Target, a YlbF family regulator from Agrilactobacillus fermenti (possibly one domain of it): MADKQLDQQLAALPADIRQALTAVTEAIAAVPTIQTYQQIEAQVKHNRPLQKQQQQLERAQKEIVAYQRIQKNKAALAAKTKADHLEKAIETDPLTIAYRQSLYEANELLEYMTHYFQAQLDKILADKDQ

Starting antibody Fv: VH: EVQLVESGGGLVQPGRSLTLSCGASGFTFSLYAMHWVRQAPGKGLEWVSGISGDGSSTGYADSVKGRFIISRDNAKNSLYLHMRSLTAEDTALYYCAKGLGVISFGLSGMDYWGQGTLVTVSS VL: QSVLTQPPSVSAAPGQKVAISCSGSTSTIRYSRVSWYQQFPGTAPKLLLYDNNKRPSGIPDRFSGSKSGTSATLGITGLQTGDEAVYFCSTWQVFFKRALFGGGTKLTVL

Computed backbone of the complex, before any changes:
Amino acid sequence: MADKQLDQQLAALPADIRQALTAVTEAIAAVPTIQTYQQIEAQVKHNRPLQKQQQQLERAQKEIVAYQRIQKNKAALAAKTKADHLEKAIETDPLTIAYRQSLYEANELLEYMTHYFQAQLDKILADKDQ
Amino acid sequence: EVQLVESGGGLVQPGRSLTLSCGASGFTFSLYAMHWVRQAPGKGLEWVSGISGDGSSTGYADSVKGRFIISRDNAKNSLYLHMRSLTAEDTALYYCAKGLGVISFGLSGMDYWGQGTLVTVSS
Amino acid sequence: QSVLTQPPSVSAAPGQKVAISCSGSTSTIRYSRVSWYQQFPGTAPKLLLYDNNKRPSGIPDRFSGSKSGTSATLGITGLQTGDEAVYFCSTWQVFFKRALFGGGTKLTVL
Repeated sequence: MADKQLDQQLAALPADIRQALTAVTEAIAAVPTIQTYQQIEAQVKHNRPLQKQQQQLERAQKEIVAYQRIQKNKAALAAKTKADHLEKAIETDPLTIAYRQSLYEANELLEYMTHYFQAQLDKILADKDQ
Repeated sequence: EVQLVESGGGLVQPGRSLTLSCGASGFTFSLYAMHWVRQAPGKGLEWVSGISGDGSSTGYADSVKGRFIISRDNAKNSLYLHMRSLTAEDTALYYCAKGLGVISFGLSGMDYWGQGTLVTVSS
Repeated sequence: QSVLTQPPSVSAAPGQKVAISCSGSTSTIRYSRVSWYQQFPGTAPKLLLYDNNKRPSGIPDRFSGSKSGTSATLGITGLQTGDEAVYFCSTWQVFFKRALFGGGTKLTVL
């Protein structure tokens, strides 16, 4: 829904402005930091063993809540132990470690770009308000 | 300046529902993840829930999963927490907090916080 | 449950320095980035450090952070009476889309 409104606003811009925005977007997508993140994200998305572990963890977490609601404390503890084991296995997997690192680096770059663009817009608007 | 203002807290009976709201201003709301963090009287901080800038991804603490629903309305610069099946353990001051990063929520921390809205669950 | 452990309290005199520890595990500290929050009585938490050791604008350089193995440390030098607060560590579990907070450390400046 938000994407439709953004698409309409972009289409209303002059053609030369749209072309410049497209060029910036393409340049950002070509930055090695962004490409590395996208490649690792795709590996995570298609890793069947990791997805199976995530499904097993979700079931264990639901069991904790269910057993606690009916005051079966020993069963809740057993489910928590299973969940803790799965969490540790997922968090220490080399792929999830690489994913975290690539996400941190990509986010840092985009944060700098966002702040840079906002600062340039603020300069333009401040001059106009004088 | 960034401002976050929570509302909707109050006294409720166990088993009831309550919706909290957080109005945001001073930043581009839709770019940033938003969070609810609670603090029981005399206790530490407990992360409750988070939502990505576009609303497409959410997360919940185990203690609230299945009972609480986070949502946002980017056109209104508003964050919500829909709380159901409340218990005494949910009694706390509920903070609205802005995430620092733009790609994923929670990644680098929460740089702006509201003053909180108090929820008391008591018979 | 994953737990971040902090000492309940620490104290030191004005002008001295203090270290506040945050202990976790391989999954909660070693492969995660740590943030720190300062909370004065009756007020909201304030971000003090993020990404292990980075300071937001307005945070003086006498606040520092480090991480080694499964432990993170907040260092405060040149202690002032105005530093008396509760300090929380936090990490984000990216794959599980959730945050963890330590139990908090009350700093007393005496």

The site is a helical surface that mixes hydrocarbon and charge. In the starting model, CDR-H3 lies along the target's L103 to L110, CDR-L3 reaches a largely nonpolar patch around L57 and I90, and CDR-L1 sits near E91 and R100. Binder residues carry VH or VL and are numbered sequentially along each chain; unlabelled residues are the target's.

Every structure and binding outcome here comes from computational prediction, not measurement. Each design is built on and compared with the reference, the best design so far, initially the starting Fv.

## Design 1: VH T28H, VL F95S

VH T28H with VL F95S is predicted to weaken binding severely. In the reference, VH T28 only grazes Q118, whereas the ring of VL F95 rests against V44, L50, Q54, I90 and T96. The variant yields no reliable pose, but a small, polar serine would probably leave that patch uncovered. Neither edit is kept.

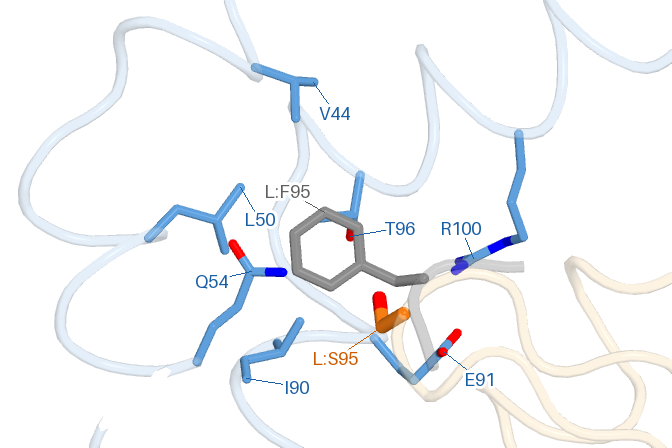
VL F95S laid onto the reference pose near V44, L50, I90 and T96, with the old side chain gray, the new one orange and target residues blue. Each close-up shows one of several predicted models, with close polar atoms joined by dashes; the text goes by what most predictions agree on, which may be fewer bonds.

## Design 2: VL T26L, V94R

The pair VL T26L and V94R is expected to hurt badly. VL T26 normally touches T92, and VL V94 nestles against Y99 and R100. An arginine there would bring bulk and positive charge beside R100, a plausible conflict, although the complex is too uncertain to show it. The reference stands.

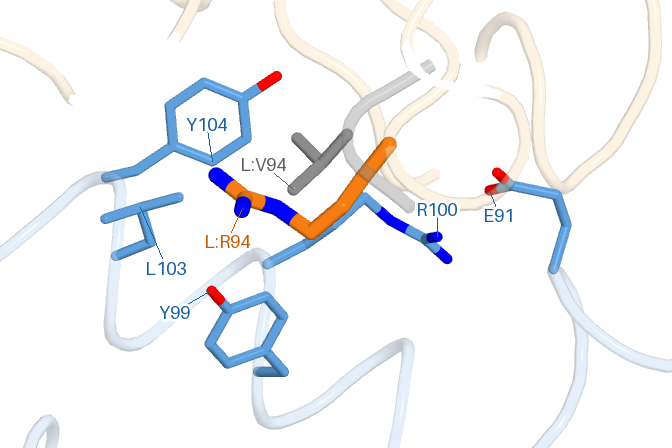
VL V94R superimposed on the reference pose beside Y99, R100 and L103.

## Design 3: VH L100D, VL S32P, Q93G

Combining VH L100D with VL S32P and Q93G is predicted to be highly damaging. The original residues merely brush E111, Y104 and E91, respectively, and the variant cannot be placed with confidence, so contacts explain little. Aspartate might repel E111, while proline and glycine could alter loop shape. All are dropped.

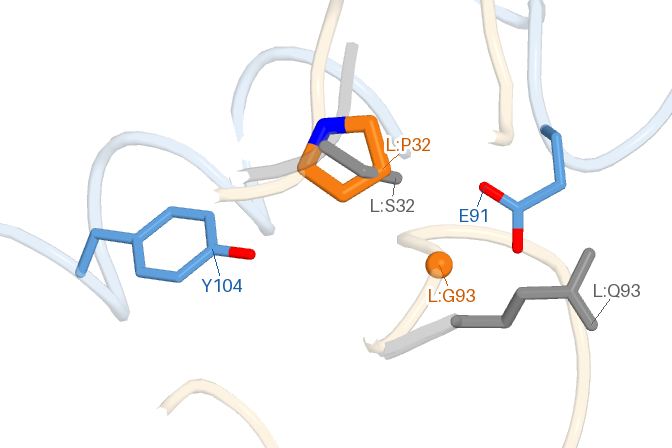
VL S32P and Q93G overlaid on the reference pose near Y104 and E91.

## Design 4: VH I103W, VL S27D

With VH I103W and VL S27D, the Fv is predicted to bind far more weakly. VH I103 fits against L103, A106, N107 and L110, and VL S27 lies against E91. No dependable pose emerges. Tryptophan may be too large for the isoleucine's place, and aspartate would face a like charge. The reference is unchanged.

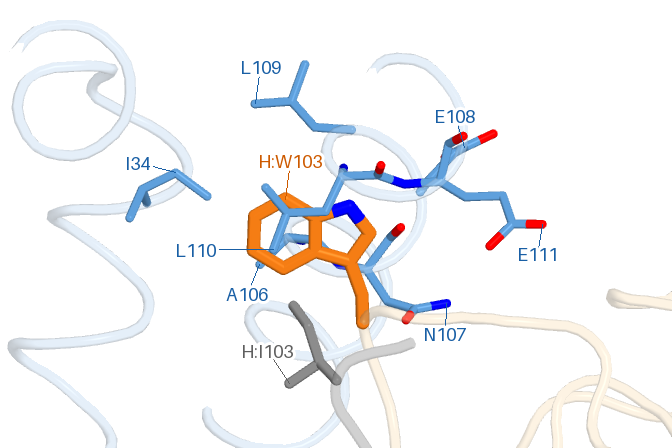
VH I103W placed on the reference pose beside A106, N107 and L110.

## Design 5: VL R33E, V94W

VL R33E and V94W together are expected to hurt greatly. VL R33 contacts Y104 through both packing and a backbone hydrogen bond, and its edit reverses a charge. The arrangement of the variant is unresolved. As in design 2, VL V94 gives way to something much larger, suggesting limited room beside Y99 and R100, though neither design tests this alone. Both edits are discarded.

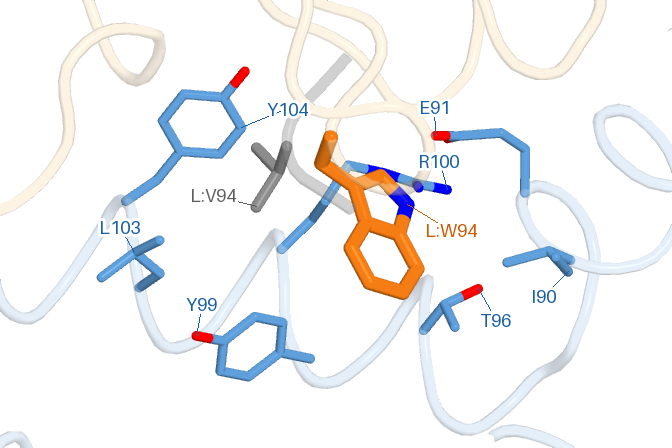
VL V94W set onto the reference pose near Y99, R100 and Y104.

## Design 6: VH G101A, V102H

VH G101A with V102H is predicted to strengthen binding. VH H102 preserves the valine's backbone hydrogen bond to N107 and its contact with L110, then extends to E111 and T114, hydrogen bonding to E111. A ring that can both pack and donate a hydrogen bond seems suited to this border between nonpolar and acidic surface. VH A101 only skims N107, but might steady the loop.

The gain comes despite the loss of a VL K54 salt bridge to E108 and a VL Y31 backbone hydrogen bond to R100. This design becomes the reference.

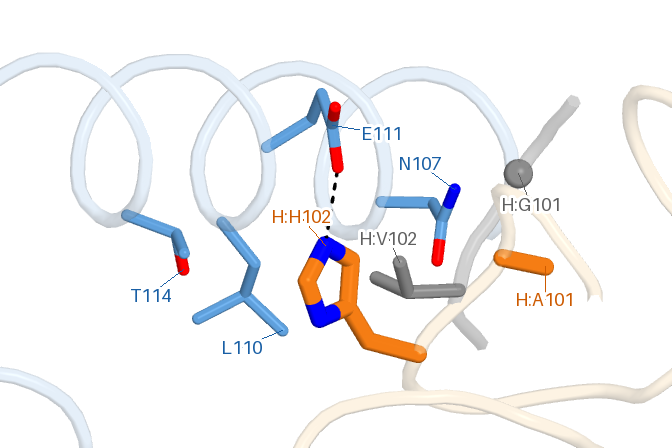
VH V102H and G101A with N107, L110, E111 and T114.

## Design 7: VL S27N, S32W, R98T

The edits VL S27N, S32W and R98T are predicted to be very damaging. In the current reference, VL S27 hydrogen bonds to E87 and sits against E91, while VL S32 and R98 hardly engage the target. Without a trustworthy pose, disruption of the serine's bond or crowding by tryptophan remains conjecture. None is retained.

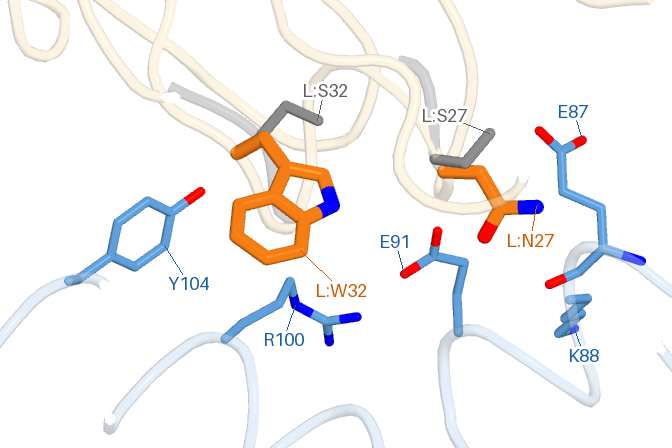
VL S27N and S32W laid over the reference pose near E87, E91 and Y104.

## Design 8: VH T28S, L100R, VL Y31L

Carrying VH T28S, VH L100R and VL Y31L, this design is predicted to bind more weakly. VH residue 28 makes no lasting contact in either form, while VH R100 gains a salt bridge to E111. VL L31 keeps the tyrosine's contact with T92, trades packing on E91 and R100 for I97, and makes backbone hydrogen bonds to R100 and Y104.

Elsewhere, VH H102 leaves L110, VH L107 leaves L103, and VL S27 loses its bond to E87. That acid now pairs with VL R98 but also lies near the like-charged VH D62. These costs may outweigh the new salt bridges. The reference stays.

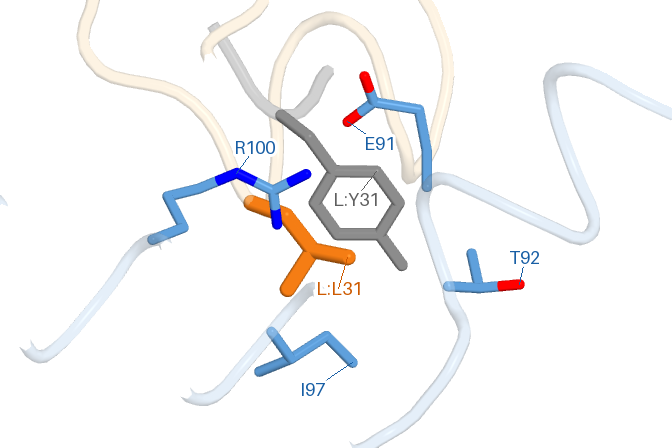
VL Y31L among E91, T92, I97 and R100.

## Design 9: VH L100A, L107Y

VH L100A plus L107Y is expected to weaken binding sharply. VH L100 is peripheral, but VH L107 is seated against L103, Y104 and N107. A longer, rigid tyrosine may fit poorly there, though the model settles on no convincing complex. Both leucines remain.

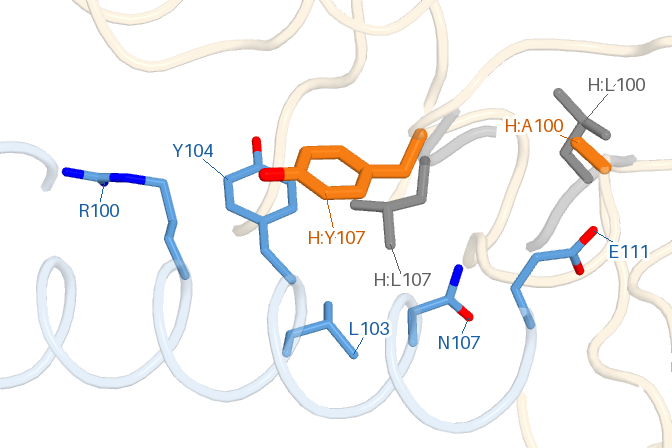
VH L107Y and L100A mapped onto the reference pose near L103, Y104, N107 and E111.

## Design 10: VH S108Y, VL F95Y

Introducing VH S108Y and VL F95Y is predicted to be advantageous. VH S108 had no persistent contact; the tyrosine reaches Y104 and N107 and hydrogen bonds to the backbone of Y104. VL Y95 gives up L50 but still covers V44, Q54, I90 and T96, adding a hydrogen bond to Q54. Unlike the serine of design 1, it offers a hydroxyl without sacrificing the ring.

VL R98 also regains its salt bridge to E87. Either tyrosine could account for the improvement, and both enter the new reference.

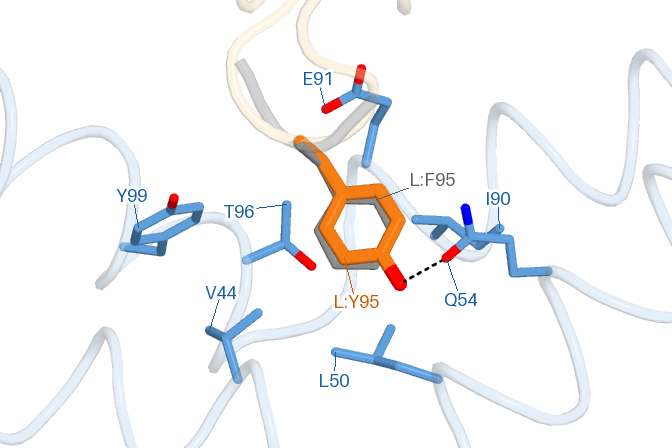
VL F95Y against V44, Q54, I90 and T96.

## Design 11: VH S104A, F105I, VL Y31E

Together, VH S104A, VH F105I and VL Y31E are expected to help. VH A104 touches L103 as the serine did, and VH residue 105 has no stable contact before or after. VL E31 keeps the tyrosine's contacts with T92 and R100, including a restored backbone hydrogen bond, while adding packing on E91 and a salt bridge to R100.

That charge pairing is the most visible explanation, although the VH edits may contribute. VH I103 and Y108 lose their hydrogen bonds to the target, yet the design takes over as the reference.

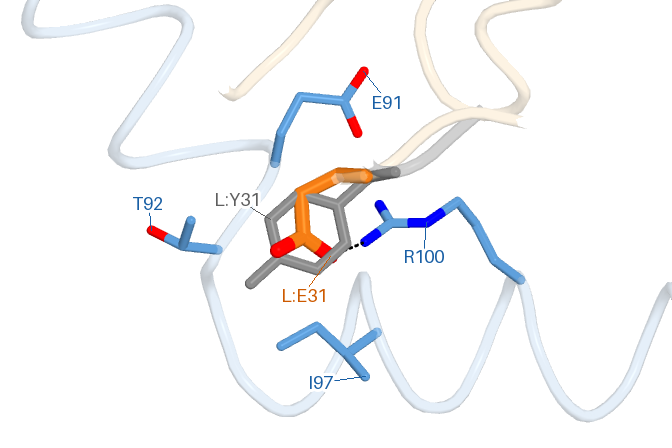
VL Y31E beside E91, T92 and R100.

## Design 12: VL E31Y, F96L

Pairing the reversion VL E31Y with VL F96L is predicted to weaken binding considerably. Tyrosine retains the backbone hydrogen bond to R100 but cannot form the salt bridge. VL L96 touches the same residues as the phenylalanine, L57, E87, I90 and E91, perhaps covering them less fully. VL S2 also loses a hydrogen bond to E87. The reference is retained.

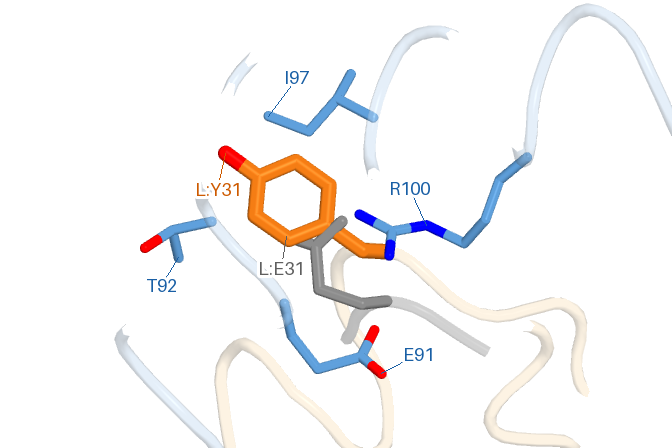
VL E31Y with T92, I97 and R100.

## Design 13: VL E31D, R33Y

The combination of VL E31D and R33Y is predicted to bind much more weakly. Aspartate has the same charge, yet keeps only the backbone hydrogen bond to R100, losing the salt bridge and the packing. Being one carbon shorter, it probably lacks the reach. VL Y33 adds R100 to its predecessor's contact with Y104, and VL D51 and VH Y108 gain hydrogen bonds to Y104, apparently without compensating. Neither edit goes forward.

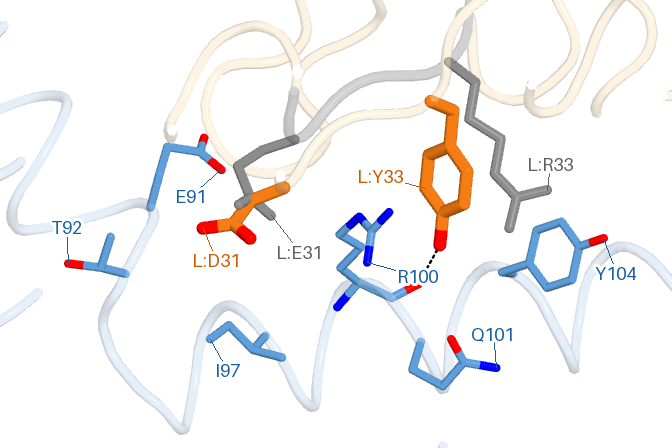
VL E31D and R33Y near E91, R100 and Y104.

## Design 14: VH I103A, VL E31Y, F96L

VH I103A alongside VL E31Y and F96L is expected to hurt substantially. The isoleucine spans Y37, L103, A106, N107 and L110; alanine holds none of them. The R100 salt bridge disappears again, and VL L96 now misses L57 and I90. Since the VL pair already fared poorly in design 12, the alanine's own cost is uncertain. The reference holds.

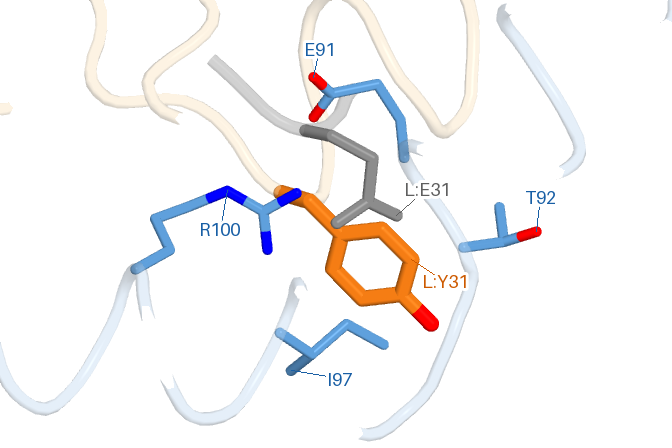
VL E31Y near T92, I97 and R100.

## What the target wants

Design 11 is the best overall and is predicted to bind far more tightly than the start. It carries VH G101A, V102H, S104A, F105I and S108Y, with VL Y31E and F95Y.

Final sequence: VH: EVQLVESGGGLVQPGRSLTLSCGASGFTFSLYAMHWVRQAPGKGLEWVSGISGDGSSTGYADSVKGRFIISRDNAKNSLYLHMRSLTAEDTALYYCAKGLAHIAIGLYGMDYWGQGTLVTVSS VL: QSVLTQPPSVSAAPGQKVAISCSGSTSTIRESRVSWYQQFPGTAPKLLLYDNNKRPSGIPDRFSGSKSGTSATLGITGLQTGDEAVYFCSTWQVYFKRALFGGGTKLTVL

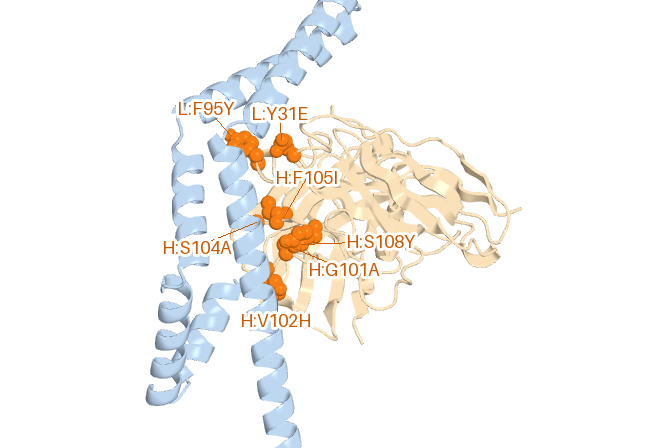
The final complex, with the target pale blue, the binder pale orange and side chains that differ from the start as orange spheres.

Because edits always came in groups, individual preferences are inferences. Along the helix from L103 to T114, the predictions favor medium aliphatic side chains at VH 103 and 107, histidine at VH 102 to reach E111, and tyrosine at VH 108 against Y104.

In CDR-L3, they favor aromatic rings at VL 95 and 96 over the patch formed by V44, L57, I90 and T96, with a compact valine at VL 94. Among the charged residues, they favor glutamate at VL 31, long enough to pair with R100, and serine at VL 27 and arginine at VL 98 facing E87.

The changes to avoid, by the same predictions, are shrinking the nonpolar anchors, enlarging VL 94 or VH 103 and 107, shortening or neutralizing VL E31, and placing an acid at VL 27 or VH 100, next to the target's glutamates.